The starting design is a 63-residue minibinder that lays two helices across a largely helical surface of its target, a response regulator from Paracoccaceae. All structures and binding effects here are computed, not measured.

Target: MRILAVDDDTVFLELILSALRSLGYDDVVTANSAEQALEKIELAKLPFDCFLLDIQMPGVSGVELCARVRRLELYRRTPVVMVTAMSGRPFVDSAFAAGATDYLTKPLDRLELKARMGMAARLHEERERLVTYARQIGLSVGAAEMQVEFDAAFLIPGVDRAIEYMALENYLLTLGRKSVHAYASFGVHVTNAATIYARADAPTFVAMLSDVALAICDGVKTVQVLLAYAGNGNFVGLTSRTNSTDLEELERSINFALSDFEDIYQADKLPLPAVTVGELIRGSVFSLSRPTKILDQAIRSAQPVTIIRPKMKLLAG

Starting binder: DLLERLFAAFREYDEEFMSLQAQVDASSSEAEKAKLIQKQEHAILRYLKRDDEIRRENMEAHS

The predicted pose of the binder on its target:
Amino acid sequence: MRILAVDDDTVFLELILSALRSLGYDDVVTANSAEQALEKIELAKLPFDCFLLDIQMPGVSGVELCARVRRLELYRRTPVVMVTAMSGRPFVDSAFAAGATDYLTKPLDRLELKARMGMAARLHEERERLVTYARQIGLSVGAAEMQVEFDAAFLIPGVDRAIEYMALENYLLTLGRKSVHAYASFGVHVTNAATIYARADAPTFVAMLSDVALAICDGVKTVQVLLAYAGNGNFVGLTSRTNSTDLEELERSINFALSDFEDIYQADKLPLPAVTVGELIRGSVFSLSRPTKILDQAIRSAQPVTIIRPKMKLLAG
Amino acid sequence: DLLERLFAAFREYDEEFMSLQAQVDASSSEAEKAKLIQKQEHAILRYLKRDDEIRRENMEAHS
């Protein structure tokens, strides 16, 4: 655990360095001003795991230094403990408004320092371990917020049968109109996807799509299906023309599998996703349409019918 | 108070994650494991969102 301790009082820096070492914190860097601290932060080859900042320093105050540290994405959540003789409510409010994690008053009580540093260090260590794990499994965590448009197609993480929608389109285009006859497609529409999108952050919305994709894969069992997410809450599956899968039963199976997540979605404060499955669309040897038309048809078949009524009825000619 | 709130949120998450992990470890089905891992991912995302909310609320309360 690497600590940066900042105080213009060099006698106090020696005292806190000694106290921290006696508690087992051996990697402590000191700075005697906010300016020196900022220089050491800029030049550091390894990130600091905790900041101990005095509030009253000549020039840049500890509160302003805290605010500057918090503007660095790397340190948005790193423990910042204010250590100071200043204990009035306005100073406490200023420290926490700037993003401080904790506040300690001088003279330092060794037991209090041990307890507060121990809590801060443990929380930071566990959170960093969690963030590392989340990144390894493809979850979007960290400095940059994940952004996903509702209508965007993308690769569904964590599902082996999933491919990019554009890859599925390109495969069919490569096969050509005659060879598409060997294939059939079906759509799976998440009926409340827009509601979930509006209420969830982007990583949670993507996690919902992964849950649906997994439920689709469970429902098709061992049947060879290539699955892609086409955006707007729509999945499409490509399979053999000779596939005899009962799509009404598939719909029921998917929704049943999703019901296993009811407690999870309740905890997320989101509605449970639900799906409709369209009809199987088979390719035609004699069609002049693009090979990818079976994908569009499958997507439309899974969606609710939108009735657009003209003001005047057109007569069939 | 902030640090106690942050730690309480982490403990709640950790209990959920570890309960699911025990089910993963006990499962012999790869399909069941995949489902349990998805539930763990929701727990992770919920915790990270809650951690950010607690920090934001604390800053606003002291502004």

The binder's first helix runs Leu3, Phe7, Phe10, Tyr13 and Phe17 along the target from Met119 to Tyr133. On its second helix, Gln38 and His42 hydrogen-bond to target Asp211, while basic side chains pair with target Asp260 and Asp268. Residues numbered above 63 always belong to the target. Each round mutates the baseline, the best design so far.

In round 1, the predicted effect of E41D on binding is negative. Binder Glu41 rests against target Leu139. The shorter Asp loses that contact and pairs with Arg129, but also sits near acidic Glu126, and the pose shifts. Reach may matter here, and Glu stays.

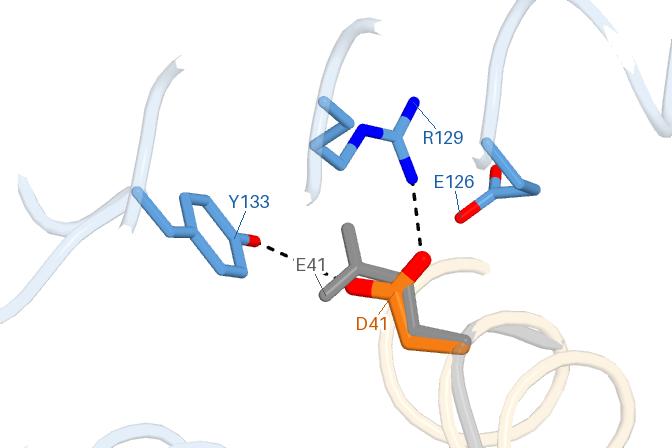
E41D near target Glu126, Arg129 and Tyr133 (blue), with the old side chain gray, the new one orange and the old binder overlaid on the new pose. Only one of the repeated predictions is pictured each time, with dashes for its possible hydrogen bonds; some don't hold up in repeat predictions, and the text doesn't count them.

Round 2 is A31E+Q38N+E41R+M59R, and my word for the prediction is better. Binder Asn38 keeps the bond to target Asp211 and adds one to the Ala207 backbone. Arg41 is long enough to touch both Leu139 and Ala207, Arg59 extends to Ala97, and Glu31 finds no lasting partner. No single mutation can take the credit, and the whole set enters the baseline.

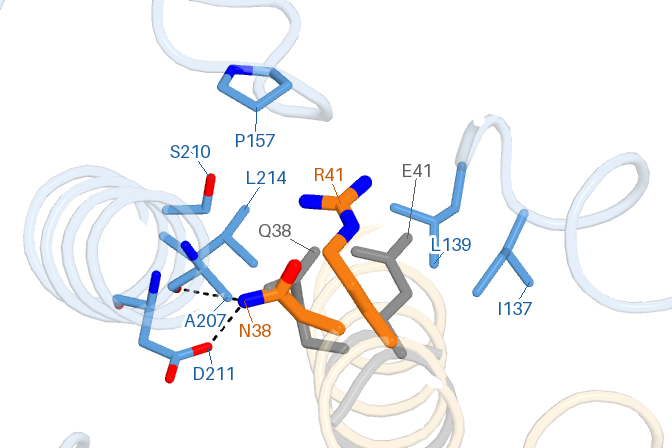
Q38N+E41R, with target residues including Leu139, Ala207 and Asp211.

For round 3, the model suggests that E16N leaves affinity about where it was. Binder Glu16 only grazes target Ile264 and Asn makes no stable contact, so little seems at stake. The baseline stands.

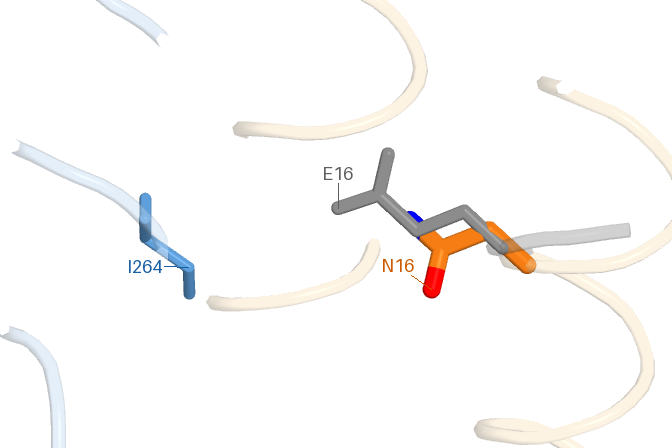
E16N beside target Ile264.

Should the binder carry L3A+L6S+F7L+D51S, as in round 4, its predicted affinity will hold roughly steady. The smaller side chains at 3, 6 and 7 leave target Leu123 for Phe96 as the pose shifts, and Ser51 gives up a salt bridge to Arg77. The new packing may offset the losses, but the set is not kept.

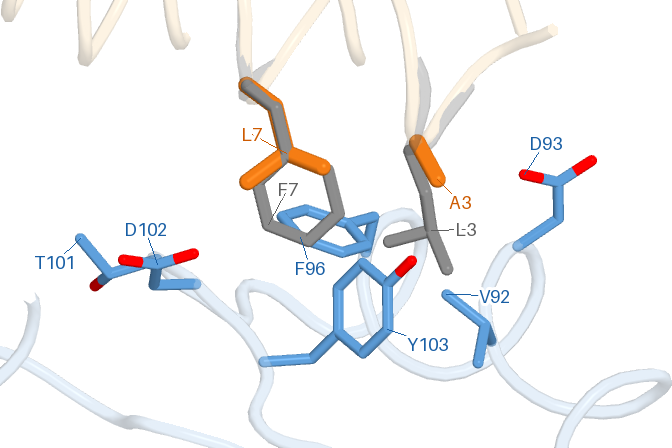
F7L+L3A near target Asp93, Phe96 and Tyr103, with the old binder overlaid on the new pose.

In round 5, the computed effect of L6V+D14A+M18Q+L48N on binding is strongly negative. Binder Asp14 loses its salt bridge to target Arg129 and its hydrogen bond to Tyr133. Position 18 also leaves Tyr133, joining Ala14 at Met119, while Val6 moves to Phe96 and Asn48 lets go of Val141. I suspect the first helix has slipped out of register. The set is dropped.

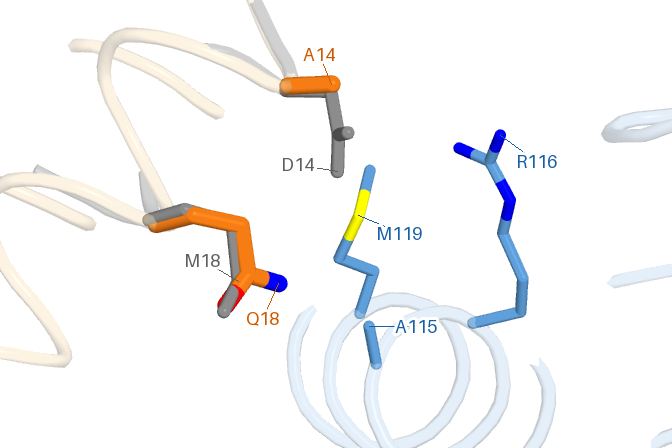
D14A+M18Q near target Ala115, Arg116 and Met119, with the old binder overlaid on the new pose.

Summed up in a word, the prediction for R46K in round 6 is neutral. Binder Arg46 touches target Ala267 and pairs with Asp268, and Lys does neither. Binder Lys49 takes over the salt bridge, which probably compensates. Arg46 remains.

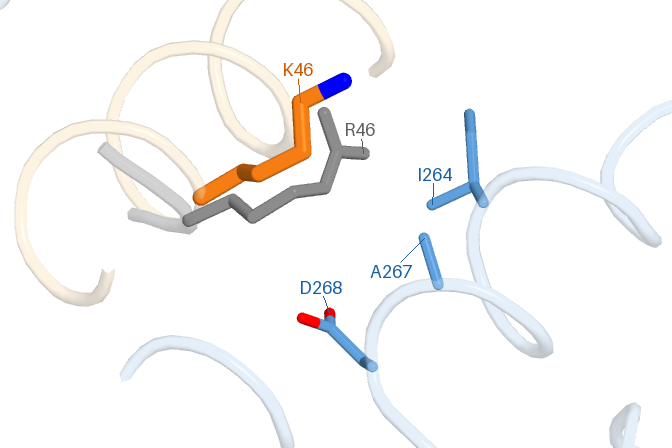
R46K with target Ile264, Ala267 and Asp268.

Round 7 brings I37N+N38Q+L48F+R55F, which leaves modelled affinity much as before. Binder Phe48 spreads from target Val141 onto Arg127, Leu130 and Val131, and Phe55 removes a positive charge beside Arg70 and Arg77. Gln38 keeps the hydrogen bonds Asn made, but Asn37 loses Ile137. Gains and losses may cancel, and nothing is adopted.

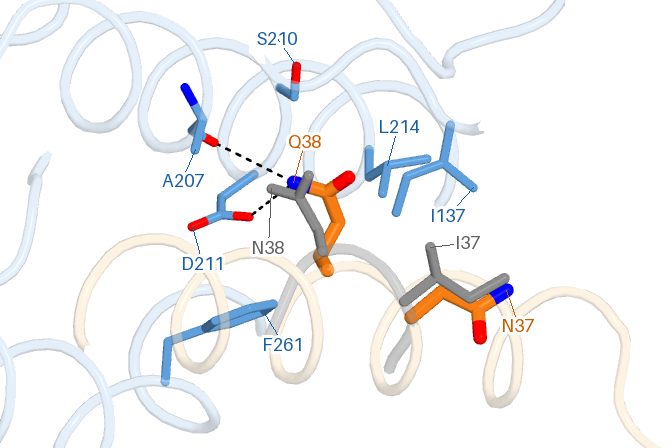
N38Q+I37N, with target residues including Ile137, Ala207 and Asp211.

With I37V+K39R+R46I+R59N in round 8, affinity is expected to hold steady. Binder Val37 still meets target Ile137, and Arg39 moves its salt bridge from Asp260 to Asp263. Ile46 touches Asp268 without pairing charges, and Asn59 retains only Ala97. These sites seem tolerant, and the baseline is unchanged.

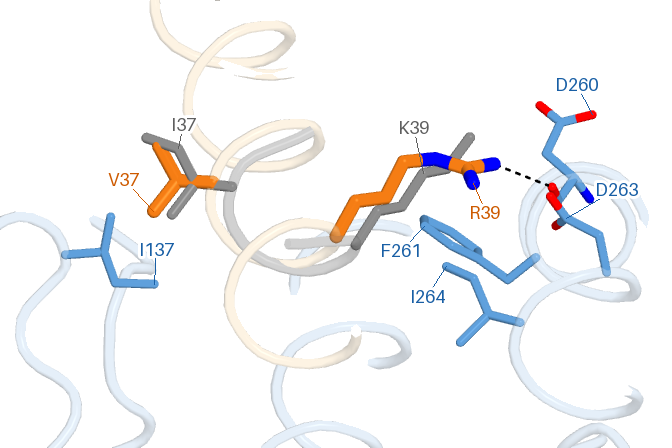
K39R+I37V, with target residues including Ile137, Asp260 and Asp263.

In round 9, the predicted effect of R55Q is neutral. Binder Arg55 lies close to target Arg70 and Arg77, so Gln should ease repulsion, but it also gives up most of the packing against Arg77. Arg55 stays.

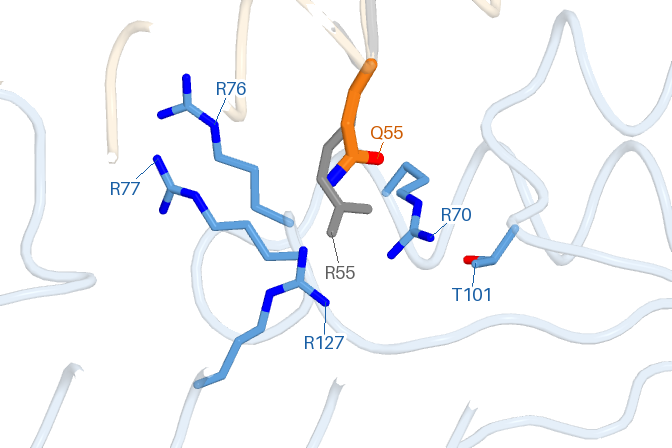
R55Q, with target residues including Arg70, Arg76 and Arg77.

If I had to put the prediction for round 10's Y13F in a word, it would be better. Either ring lies against target Leu130 and Tyr133, and binder Gln21 gains a hydrogen bond to Gln136. This greasy patch plausibly prefers a ring with no hydroxyl to desolvate, though the contacts do not settle it. Phe13 joins the baseline.

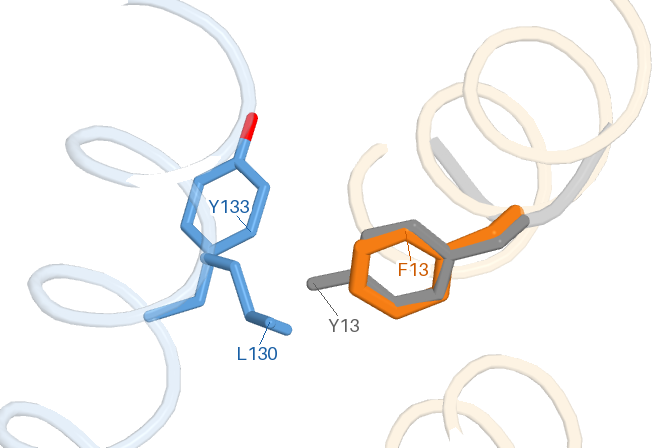
Y13F against target Leu130 and Tyr133.

In round 11, the model suggests that F17Y leaves affinity essentially unchanged. Binder Tyr17 adds hydrogen bonds to target Gln136 and the Tyr133 backbone, but loses Phe's contact with Ile137, and binder Gln21 releases Gln136. It looks like an even trade, and Phe17 remains.

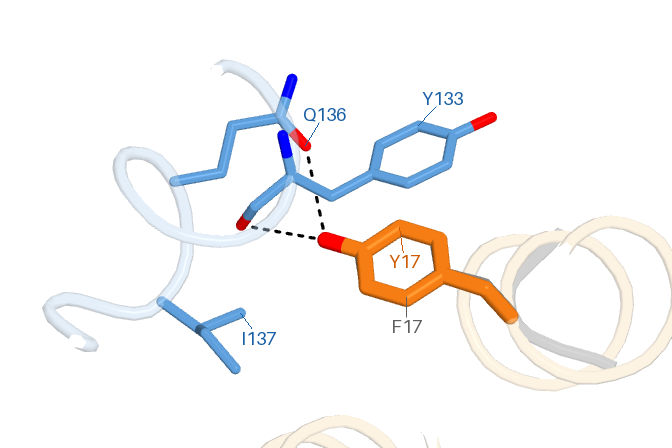
F17Y with target Tyr133, Gln136 and Ile137.

Give the binder K49F, in round 12, and its computed affinity stays about level. Binder Lys49 touches target Asp201 and hydrogen-bonds to Thr204, whereas Phe settles on nothing. Those contacts appear dispensable, but the mutation is not kept.

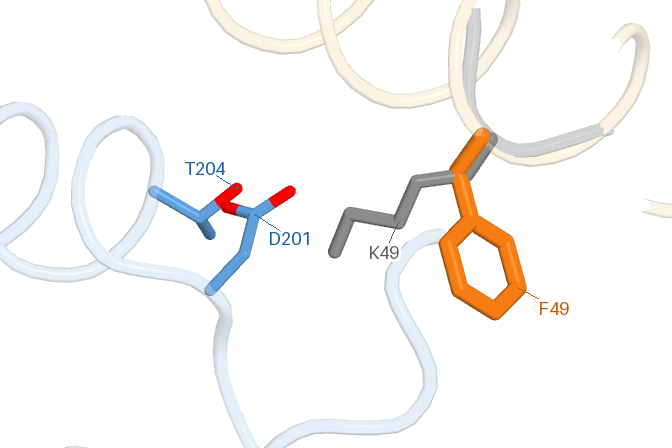
K49F near target Asp201 and Thr204.

In round 13, L2P+F10V+Q40G+R46Q has a strongly negative predicted effect. In the baseline, binder Leu2 meets target Thr101, Phe10 lies along Glu126 and Arg129, Gln40 touches Ile137 and Arg46 pairs with Asp268. The mutant cannot be placed reliably, so there are no new contacts to interpret. Pro and Gly can destabilize helices, but that is only a guess at the cause. The set is discarded.

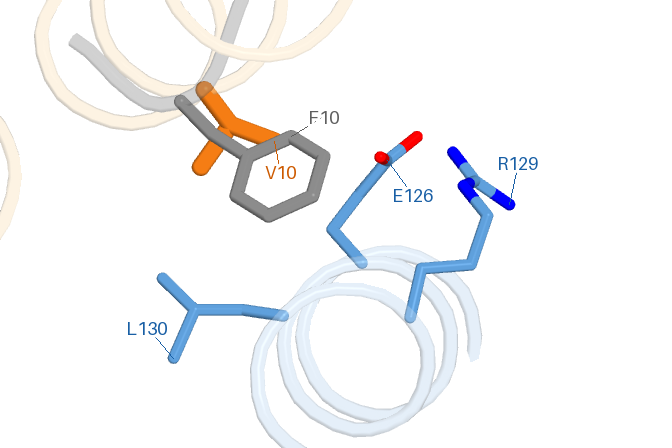
F10V with target Glu126, Arg129 and Leu130.

For L45F in round 14, the one-word prediction is neutral. Binder Phe45 keeps Leu's contacts with target Leu139 and Pro203 and adds Ala144, while the bond from binder Gln21 to Gln136 disappears. There seems to be room for a ring but no net reward, and Leu45 stays.

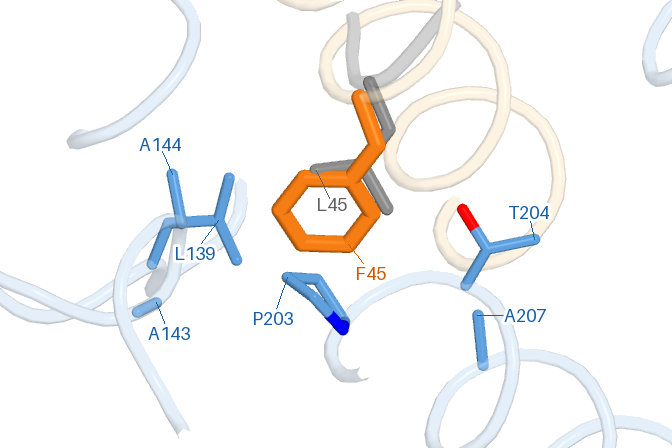
L45F, with target residues including Leu139, Ala144 and Pro203.

Round 15 tries E16K+M18Q+N58Q+H62F, and the model puts affinity about where it was. Binder Gln18 hydrogen-bonds to target Tyr133 where Met packed against it, and Phe62 covers Asp93, Phe96 and Ala97 as His did. Positions 16 and 58 hardly engage the target either way. The baseline stands.

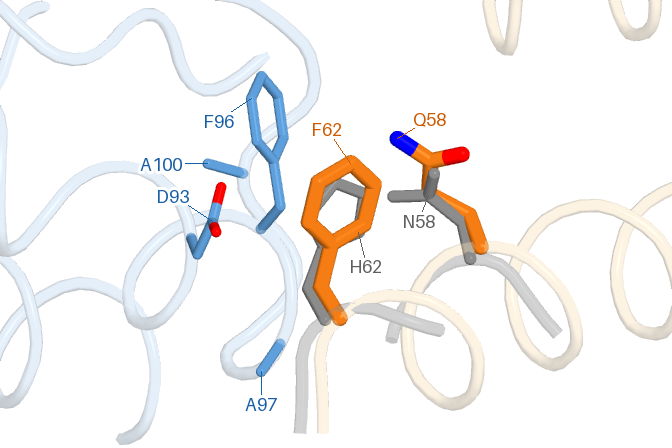
H62F+N58Q near target Asp93, Phe96, Ala97 and Ala100.

Should the binder carry L3A+F10V+F13H+H42Y, as in round 16, its predicted affinity will fall sharply. Binder Ala3 only brushes the target, Val10 loses Arg129, and His13 comes away from Leu130 and Tyr133. Tyr42 makes new hydrogen bonds to Ala207, Met208 and Tyr265 but loses the one to Asp268. Stripping nonpolar surface from the first helix is a likely cause, though no mutation is isolated. None is kept.

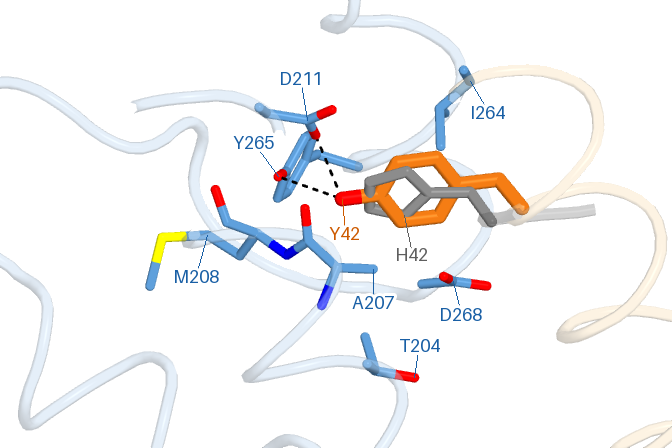
H42Y, with target residues including Ala207, Met208, Asp211 and Tyr265.

The best design overall is the baseline from round 10, which carries Y13F+A31E+Q38N+E41R+M59R and is predicted to be far better than the start.

Final binder: DLLERLFAAFREFDEEFMSLQAQVDASSSEEEKAKLINKQRHAILRYLKRDDEIRRENREAHS

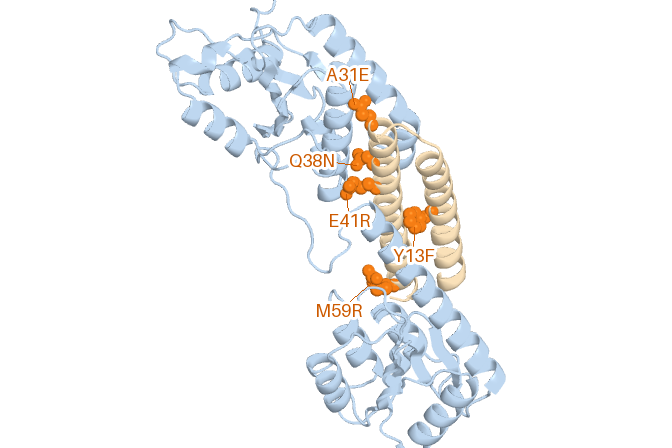
The final complex, with the target pale blue, the binder pale orange and side chains that differ from the start as orange spheres.

On the binder's first helix, the predictions favor large nonpolar side chains at 10, 13 and 17, facing the target from Glu126 to Ile137. Phe over Tyr at 13 is the one gain traced to a single mutation. Binder Asp14 looks worth keeping for its bonds to Arg129 and Tyr133, although that evidence, as for Phe10, comes from combined mutations.

On the second helix, they favor an amide at 38 and His42 bonding to target Asp211, with a long side chain such as Arg at 41 spanning Leu139 and Ala207. Nonpolar residues at 44, 45 and 48 cover the surface around Leu139 and Val141. Binder positions 16, 46, 49 and 55 each tolerate a substitution without benefit, and extra bulk or hydrogen bonds alone do not ensure better predicted binding. The predictions argue against a short acid at 41, and against combinations that pare down the middle of the first helix.